Biochemist: The target is a bacterial anti-sigma factor antagonist: MELYIETRTKNQAYIIDVQGEVDLYSSPTMREYILKTLRQQHPPLLIIELSRVNYMDSSGIATLVEGLQLANEYHIKFRLVGLSPIVLEVFQLARLERVFAIFKTEEEALKDD

The starting binder is an antibody Fv: VH: QVQLQESGPGLVKPSETLSLTCTVSGFSIEGDEYHWVRQAPGKGLEWLGVIAPFGFIDYNTPFTSRLTISVDTSKNQFSLKLSSVTAADTAVYYCAREADEALQHWGQGTLVTVSS VL: EIVLTQSPDFQSVTPKEKVTITCRASQSVGNYLHWYQQKPDQSPKLLIKHASTLQSGIPSRFSGSGSGTDFTLTINSLEAEDAATYYCQQGKELPLTFGQGTKLEIK

Predicted starting complex, target first:
Amino acid sequence: MELYIETRTKNQAYIIDVQGEVDLYSSPTMREYILKTLRQQHPPLLIIELSRVNYMDSSGIATLVEGLQLANEYHIKFRLVGLSPIVLEVFQLARLERVFAIFKTEEEALKDD
Amino acid sequence: QVQLQESGPGLVKPSETLSLTCTVSGFSIEGDEYHWVRQAPGKGLEWLGVIAPFGFIDYNTPFTSRLTISVDTSKNQFSLKLSSVTAADTAVYYCAREADEALQHWGQGTLVTVSS
Amino acid sequence: EIVLTQSPDFQSVTPKEKVTITCRASQSVGNYLHWYQQKPDQSPKLLIKHASTLQSGIPSRFSGSGSGTDFTLTINSLEAEDAATYYCQQGKELPLTFGQGTKLEIK
């Protein structure tokens, strides 16, 4: 239920580390961190670390979509780490897997393509 | 059982906005990916854009400055607006529903002619 | 953007003959390659999805094969109603792209 967010930097990447539940009530907090980072920090790479998110509903997914679209507008690479199997399945049904860069580990998401 | 139907003016003047609506029956548009595809006379198929769940929208690169795709969930409709049209935009316009990763369902298509 | 190149552009074919249409992708699309048939003044109709999965209601004379970059649509015994234009389409990434089409006519 309680959402906790930390921010970090590594190898010029900005990392938003999210843990807990992302739902209608908590997703505005994650949204604020994402949008602030994109608008103010302008990192070359933004990673949303979700390995410790134990629940995410449609409001959380919509927040990630909004973040992706703004990152694309700013030419910032936007990568997701550690989506749960349930959330990943929803992504696949909506074909979001073809537009997000999704990784199992932060190490993989930090590698340059 | 699933039906898609394009509607809108068949004739549009140069420099004006082409506006089409796709009405969907048999499925809610909120849960699926819906596309616009066009075909100029005697030419191949050209993808224009998609609207998808969770607010995702994307456009083919040549159209990003002129094309808007939107949805009206209360009417189970999605729409296309293409601004500043020229004769090159004369085409049959199709709406299509993506199912199981392919364009499974297509509307019948509507010809839009751009002419003075 | 992934470019799909079909071959041939046009083919005039005798009924009962085997027809082969190829589609080559500029980069790998895995099995996200689909085939459509379009008859004059009609909408495209999905024939085959994921390179080889024949759609319900499509005659068994149609088949597809391939993966990655090279794909084939086969009509094993051509019927008169198969005269149409055939398109491949990749769904691996956006923008979705189509091949330029292959028009089949009956001799």

Where do they meet?

Structural biologist: Numbering sequentially along each chain, heavy-chain Phe54 and Phe56 cover a helical target patch including Ile61, Val65, Leu96 and Val99. Nearby, heavy-chain Glu98 pairs with target Arg95 and Arg98. All structures and binding changes here are computed, not measured.

Biochemist: The first round changes heavy-chain glutamate 98 to tyrosine and light-chain leucine 94 to phenylalanine. Stronger or weaker?

Structural biologist: Far weaker, by prediction. The glutamate's salt bridges are given up, and a ring replaces the leucine lying against target Arg98 and Val99. No reliable pose emerges, and either change could be responsible.

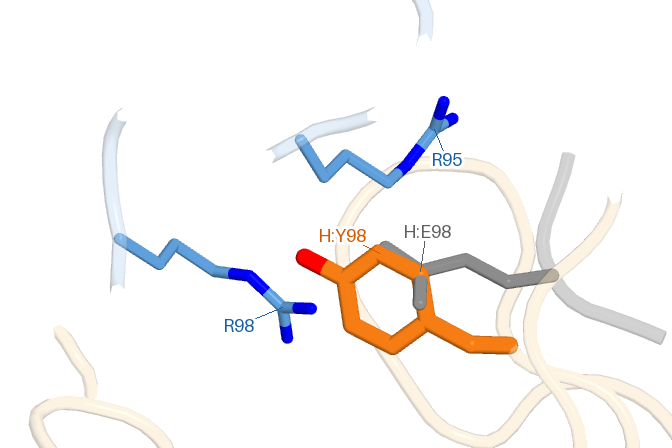
Heavy-chain glutamate 98 to tyrosine near target Arg95 and Arg98, with the old side chain gray, the new orange and target residues blue. Here and below, any dashes link polar atoms that lie close in one sampled model; a bond that most other predictions lack is treated as absent in the text.

Biochemist: Would heavy-chain phenylalanine 56 to asparagine with light-chain tyrosine 32 to aspartate give me a better binder?

Structural biologist: No, a much worse one is predicted, with no dependable placement. The tyrosine only grazes target Arg95, whereas the phenylalanine covers target Val65, Leu96 and Val99. Losing that hydrophobic cover may contribute.

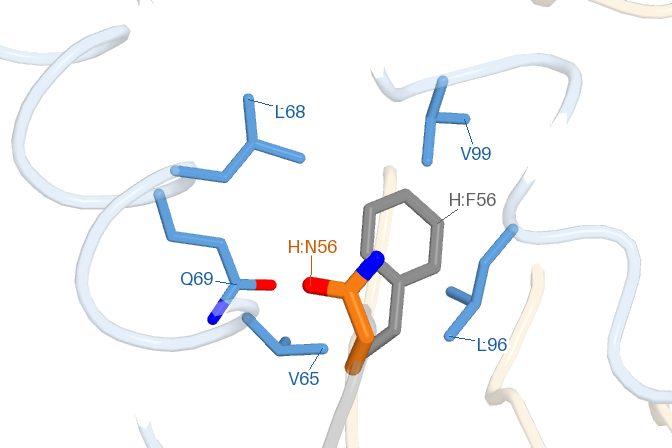
Heavy-chain phenylalanine 56 to asparagine, laid onto the earlier pose, near target Val65, Leu96 and Val99.

Biochemist: After heavy-chain alanine 52 to isoleucine, does binding go down?

Structural biologist: Yes, predicted binding falls sharply. The alanine just brushes target Ala94. A branched side chain may crowd this spot, though the variant's pose is too uncertain to tell.

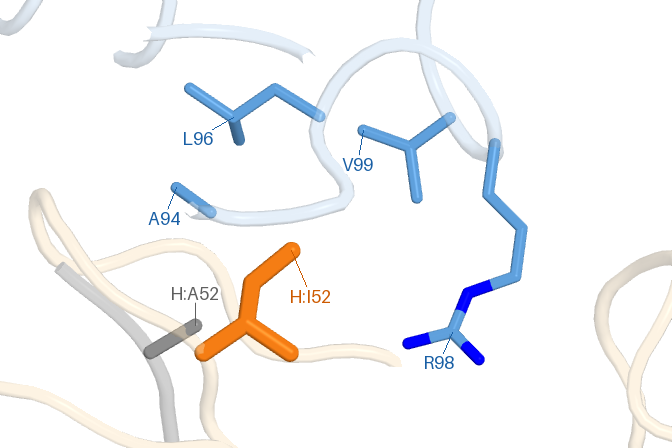
Heavy-chain alanine 52 to isoleucine near target Ala94 and Leu96.

Biochemist: Is heavy-chain glutamate 101 to glutamine stronger or weaker?

Structural biologist: Far weaker in the model, without a settled pose. The glutamate rests against target Arg95 but also near target Glu97. Glutamine is similar in size, so the charge is probably worth more than the repulsion costs.

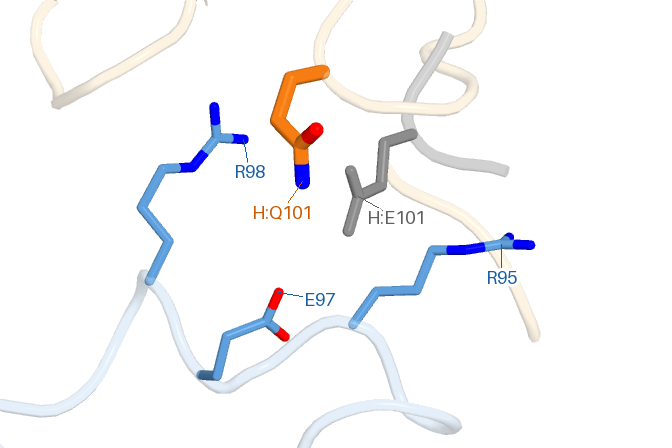
Heavy-chain glutamate 101 to glutamine near target Arg95, Glu97 and Arg98.

Biochemist: Would light-chain glutamine 55 to histidine improve the binder?

Structural biologist: No, expect an equivalent one. Neither residue keeps contact with the target. The starting design remains the best design so far.

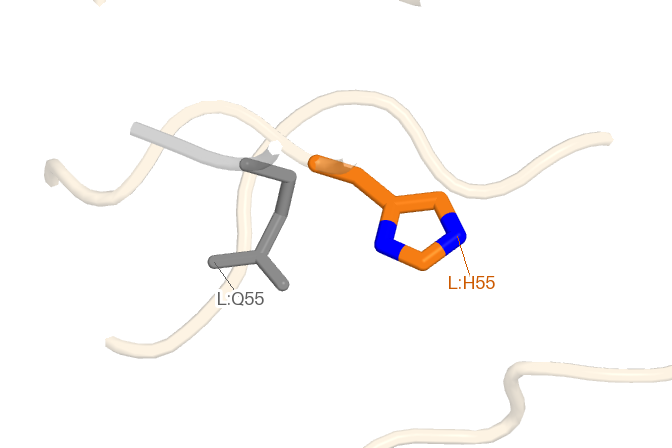
Light-chain glutamine 55 to histidine, with no target residue close enough to draw.

Biochemist: Does binding drop with light-chain glycine 91 to aspartate?

Structural biologist: No, it is predicted to rise. The backbone hydrogen bond to target Arg95 survives, and the new carboxylate adds a salt bridge to that arginine, plausibly explaining the gain. Heavy-chain Glu101 also no longer sits close to target Glu97. This change is carried forward.

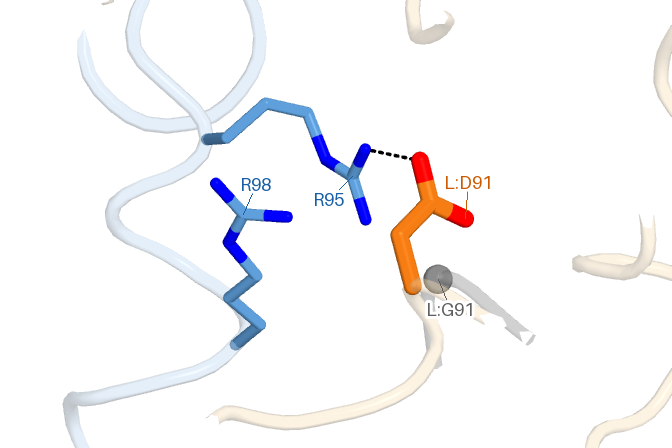
Light-chain glycine 91 to aspartate near target Arg95 and Arg98.

Biochemist: Is heavy-chain alanine 52 to isoleucine with proline 53 to arginine stronger or weaker than that design?

Structural biologist: Weaker, as modelled. The arginine keeps the proline's contact with target Ala94, and the isoleucine reaches target Leu96. Heavy-chain Phe56 shifts from that leucine to target Leu68 and Gln69, while heavy-chain Glu98 loses its bridge to target Arg95. The added bulk may displace neighbours.

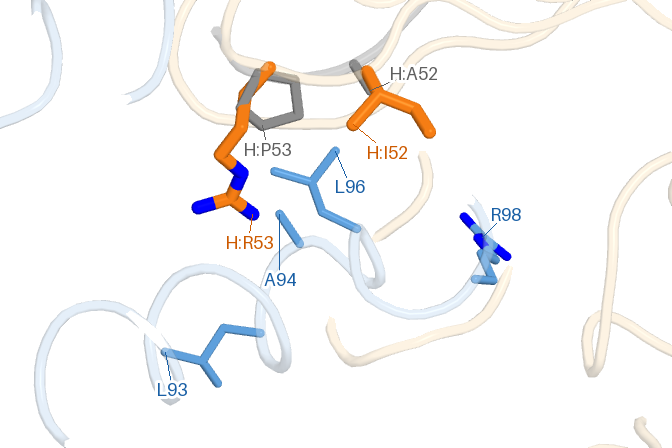
Heavy-chain proline 53 to arginine and alanine 52 to isoleucine near target Ala94 and Leu96.

Biochemist: Would heavy-chain alanine 52 to isoleucine with glutamate 101 to aspartate be an improvement?

Structural biologist: No, the prediction is much worse. The aspartate forms a salt bridge with target Arg95, and light-chain Asp91 with target Arg98. But the isoleucine again takes over heavy-chain Phe56's contact with target Leu96, and heavy-chain Glu33 leaves target Ala94. Extra salt bridges guarantee nothing.

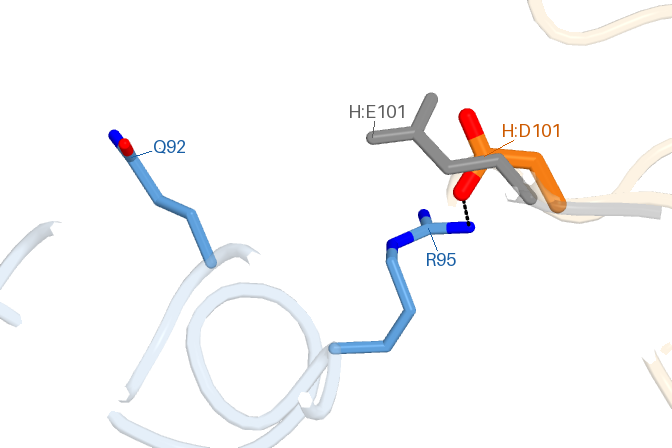
Heavy-chain glutamate 101 to aspartate near target Gln92 and Arg95.

Biochemist: After heavy-chain phenylalanine 54 to methionine and light-chain leucine 96 to valine, does binding fall?

Structural biologist: Yes, steeply in the prediction, leaving no trustworthy pose. The leucine only skims target Arg98, but the ring nestles among target Ser58, Ile61, Ala62, Val90, Ala94 and Leu96. Flexible methionine may fill that space poorly, though the two effects cannot be separated.

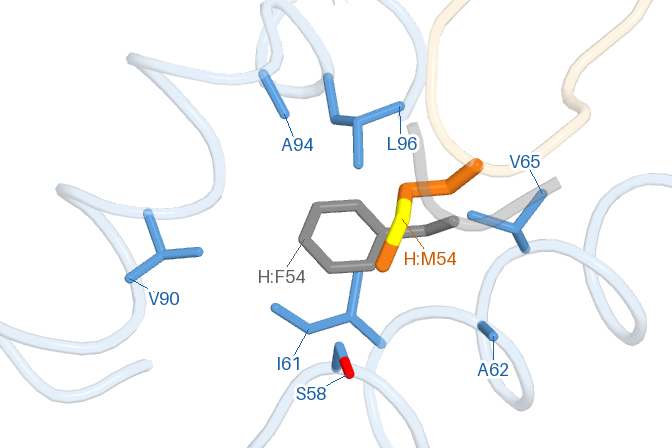
Heavy-chain phenylalanine 54 to methionine near target Ile61, Val90 and Leu96.

Biochemist: Heavy-chain glycine 55 to leucine with phenylalanine 56 to tryptophan: stronger or weaker?

Structural biologist: Predicted to be far weaker. The glycine's backbone hydrogen-bonds to target Gln69, beside the phenylalanine's hydrophobic contacts. Enlarging both may distort the loop, but the variant cannot be placed reliably.

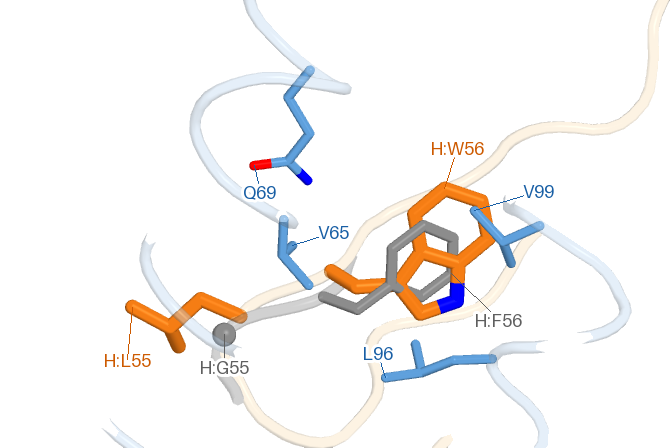
Heavy-chain phenylalanine 56 to tryptophan and glycine 55 to leucine near target Val65 and Gln69.

Biochemist: Would heavy-chain proline 53 to arginine with aspartate 58 to glycine give me a better binder?

Structural biologist: Yes, a better predicted binder, and both changes stay. The arginine still touches target Ala94 and adds a hydrogen bond to the backbone of target Leu93. Heavy-chain Phe56 gains contact with target Gln69, while heavy-chain Glu98 loses its bridge to target Arg95. Heavy-chain position 58 makes no lasting contact either way, but could matter through loop flexibility.

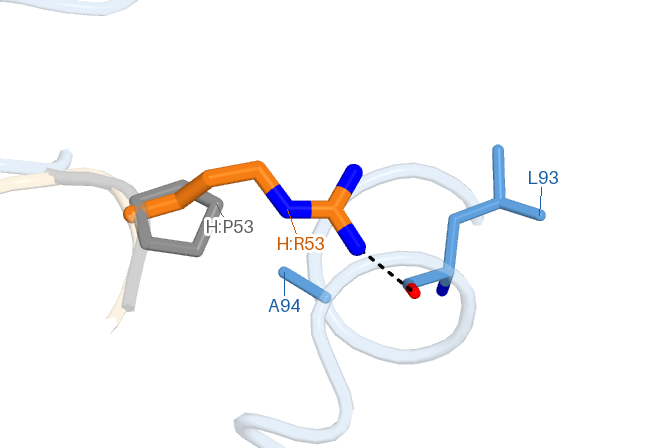
Heavy-chain proline 53 to arginine near target Leu93 and Ala94.

Biochemist: Is heavy-chain isoleucine 57 to glutamine with glutamate 98 to arginine stronger or weaker?

Structural biologist: Far weaker, computationally. The glutamine preserves the backbone hydrogen bond to target Gln69. The arginine trades a salt bridge with target Arg98 for likely repulsion from target Arg95. Heavy-chain Gly55 and Glu101 also lose their contacts.

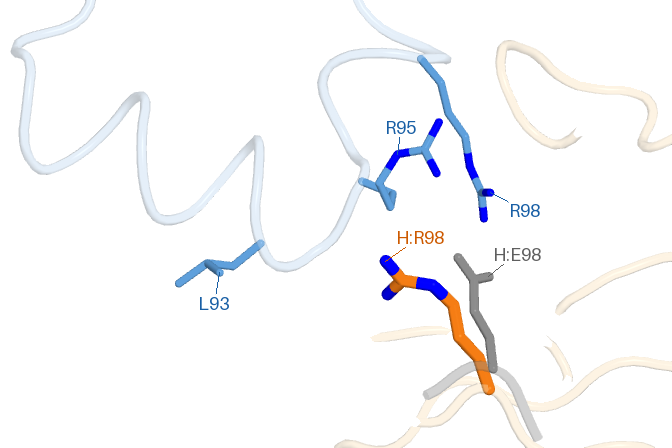
Heavy-chain glutamate 98 to arginine near target Arg95 and Arg98.

Biochemist: Would heavy-chain glutamate 101 to aspartate with light-chain lysine 92 to tyrosine bind better?

Structural biologist: No, worse binding is expected. The shorter acid swaps packing against target Arg95 for a salt bridge. The tyrosine, like the lysine, hardly reaches the target arginines. Light-chain Asp91 even gains bonds to target Arg98, so the contacts don't readily explain the loss.

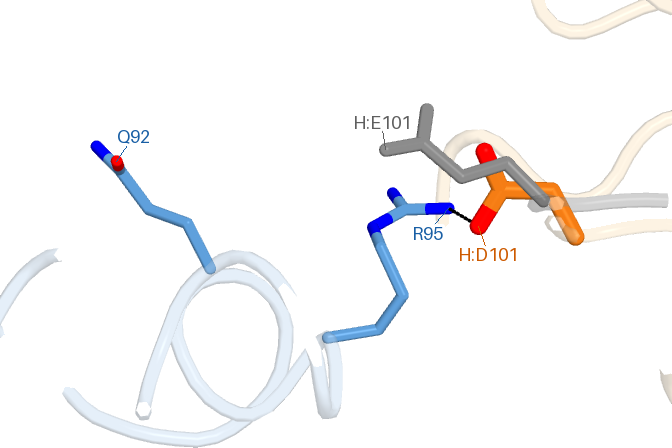
Heavy-chain glutamate 101 to aspartate near target Gln92 and Arg95.

Biochemist: Does binding decline with heavy-chain glutamate 33 to arginine and histidine 35 to glutamate?

Structural biologist: Yes, modelled binding declines, and the pose changes. The old residues lightly touch target Ala94 and Arg98, respectively. The arginine bonds with target Gln92 and Glu97 but presses against the target's positive Arg95, while the new glutamate finds no steady partner.

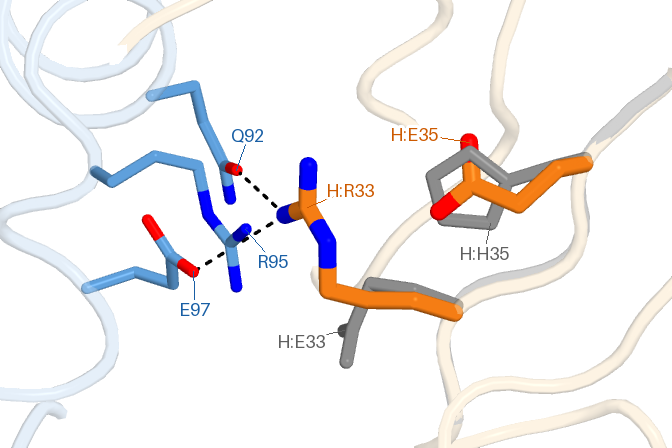
Heavy-chain glutamate 33 to arginine and histidine 35 to glutamate near target Gln92, Arg95 and Glu97, with the old binder laid onto the new pose.

Biochemist: Heavy-chain glutamate 33 to asparagine with light-chain tyrosine 32 to arginine: stronger or weaker?

Structural biologist: Stronger, by prediction, so both are kept. The asparagine turns a glancing contact with target Ala94 into a hydrogen bond to its backbone. That may outweigh the apparent costs: the arginine replaces tyrosine's packing against target Arg95 with a like charge, and heavy-chain Arg53 loses its bond to target Leu93. Neither change is tested alone.

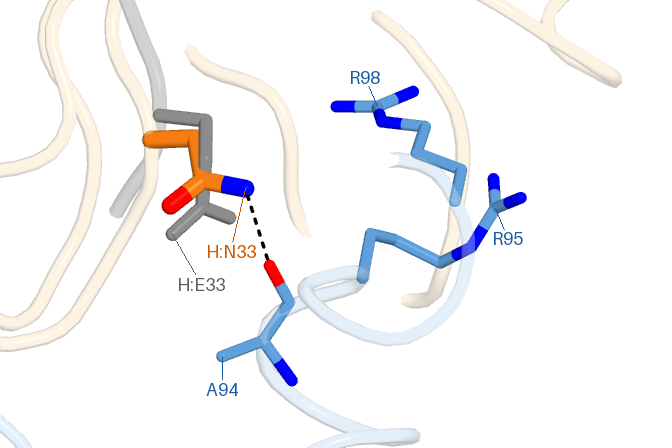
Heavy-chain glutamate 33 to asparagine near target Ala94, Arg95 and Arg98.

Biochemist: Would heavy-chain phenylalanine 56 to isoleucine with light-chain arginine 32 to glutamine improve on that?

Structural biologist: No, the computed result is far worse, with no convincing pose. Glutamine removes the positive charge near target Arg95, but isoleucine may not match the ring's reach across target Val65, Leu68, Gln69 and Val99.

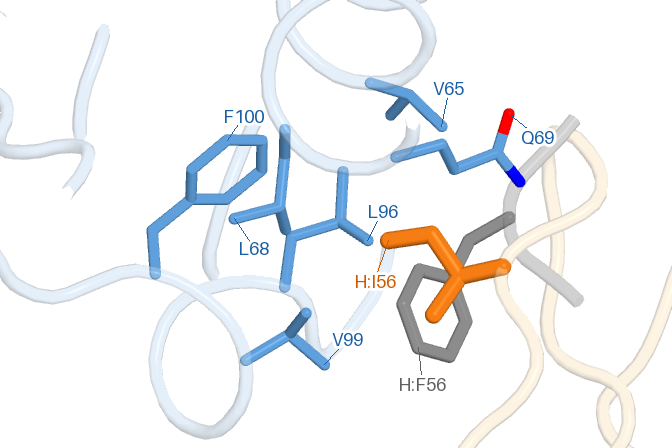
Heavy-chain phenylalanine 56 to isoleucine near target Val65, Leu68, Gln69 and Val99.

Biochemist: After heavy-chain asparagine 33 to glutamate and leucine 103 to asparagine, does binding go down?

Structural biologist: Yes, predicted binding drops greatly. The glutamate gives up the hydrogen bond to target Ala94 and pairs with target Arg98, which heavy-chain Glu98 loses. Light-chain Asp91 gains a backbone bond to that arginine, and heavy-chain Phe56 leaves target Leu68. Heavy-chain position 103 has no steady target contact, but a polar residue there might disturb the antibody's own packing.

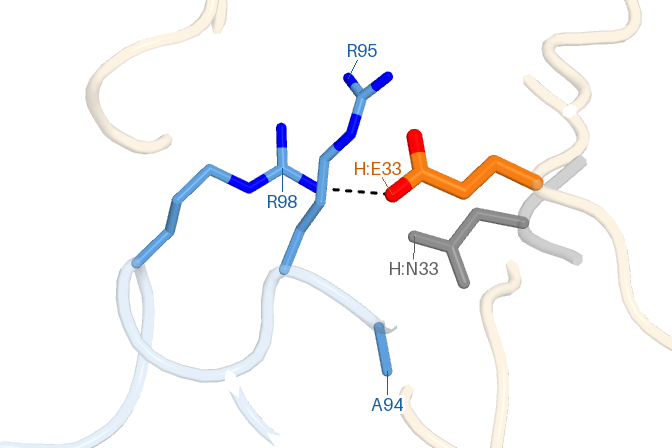
Heavy-chain asparagine 33 to glutamate near target Ala94 and Arg98.

Biochemist: Which design is best overall?

Structural biologist: The one with heavy-chain Asn33, Arg53 and Gly58 and light-chain Arg32 and Asp91. It has a confidently modelled interface and is predicted to bind far better than the start: VH: QVQLQESGPGLVKPSETLSLTCTVSGFSIEGDNYHWVRQAPGKGLEWLGVIARFGFIGYNTPFTSRLTISVDTSKNQFSLKLSSVTAADTAVYYCAREADEALQHWGQGTLVTVSS VL: EIVLTQSPDFQSVTPKEKVTITCRASQSVGNRLHWYQQKPDQSPKLLIKHASTLQSGIPSRFSGSGSGTDFTLTINSLEAEDAATYYCQQDKELPLTFGQGTKLEIK

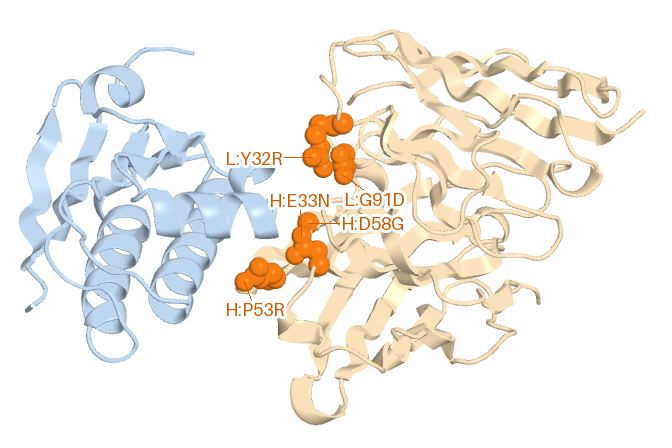
The final complex, with the target pale blue, the binder pale orange and side chains that differ from the start as orange spheres.

Biochemist: What does this target want from a binder?

Structural biologist: The predictions favor phenylalanines at heavy-chain 54 and 56 over the hydrophobic patch, with light-chain Leu94 against target Arg98 and Val99. Around target Arg95 and Arg98 they favor acids: heavy-chain Glu98 and Glu101 and light-chain Asp91, the last two supported by single changes. Hydrogen bonds complete the interface, from heavy-chain Asn33 to the backbone of target Ala94, and from the backbone of heavy-chain Gly55 and Ile57 to target Gln69.

They disfavor isoleucine at heavy-chain 52 and neutralizing heavy-chain Glu101. Shortening that glutamate, replacing heavy-chain Glu98 or swapping either phenylalanine also looks unpromising, though that evidence comes only from paired changes.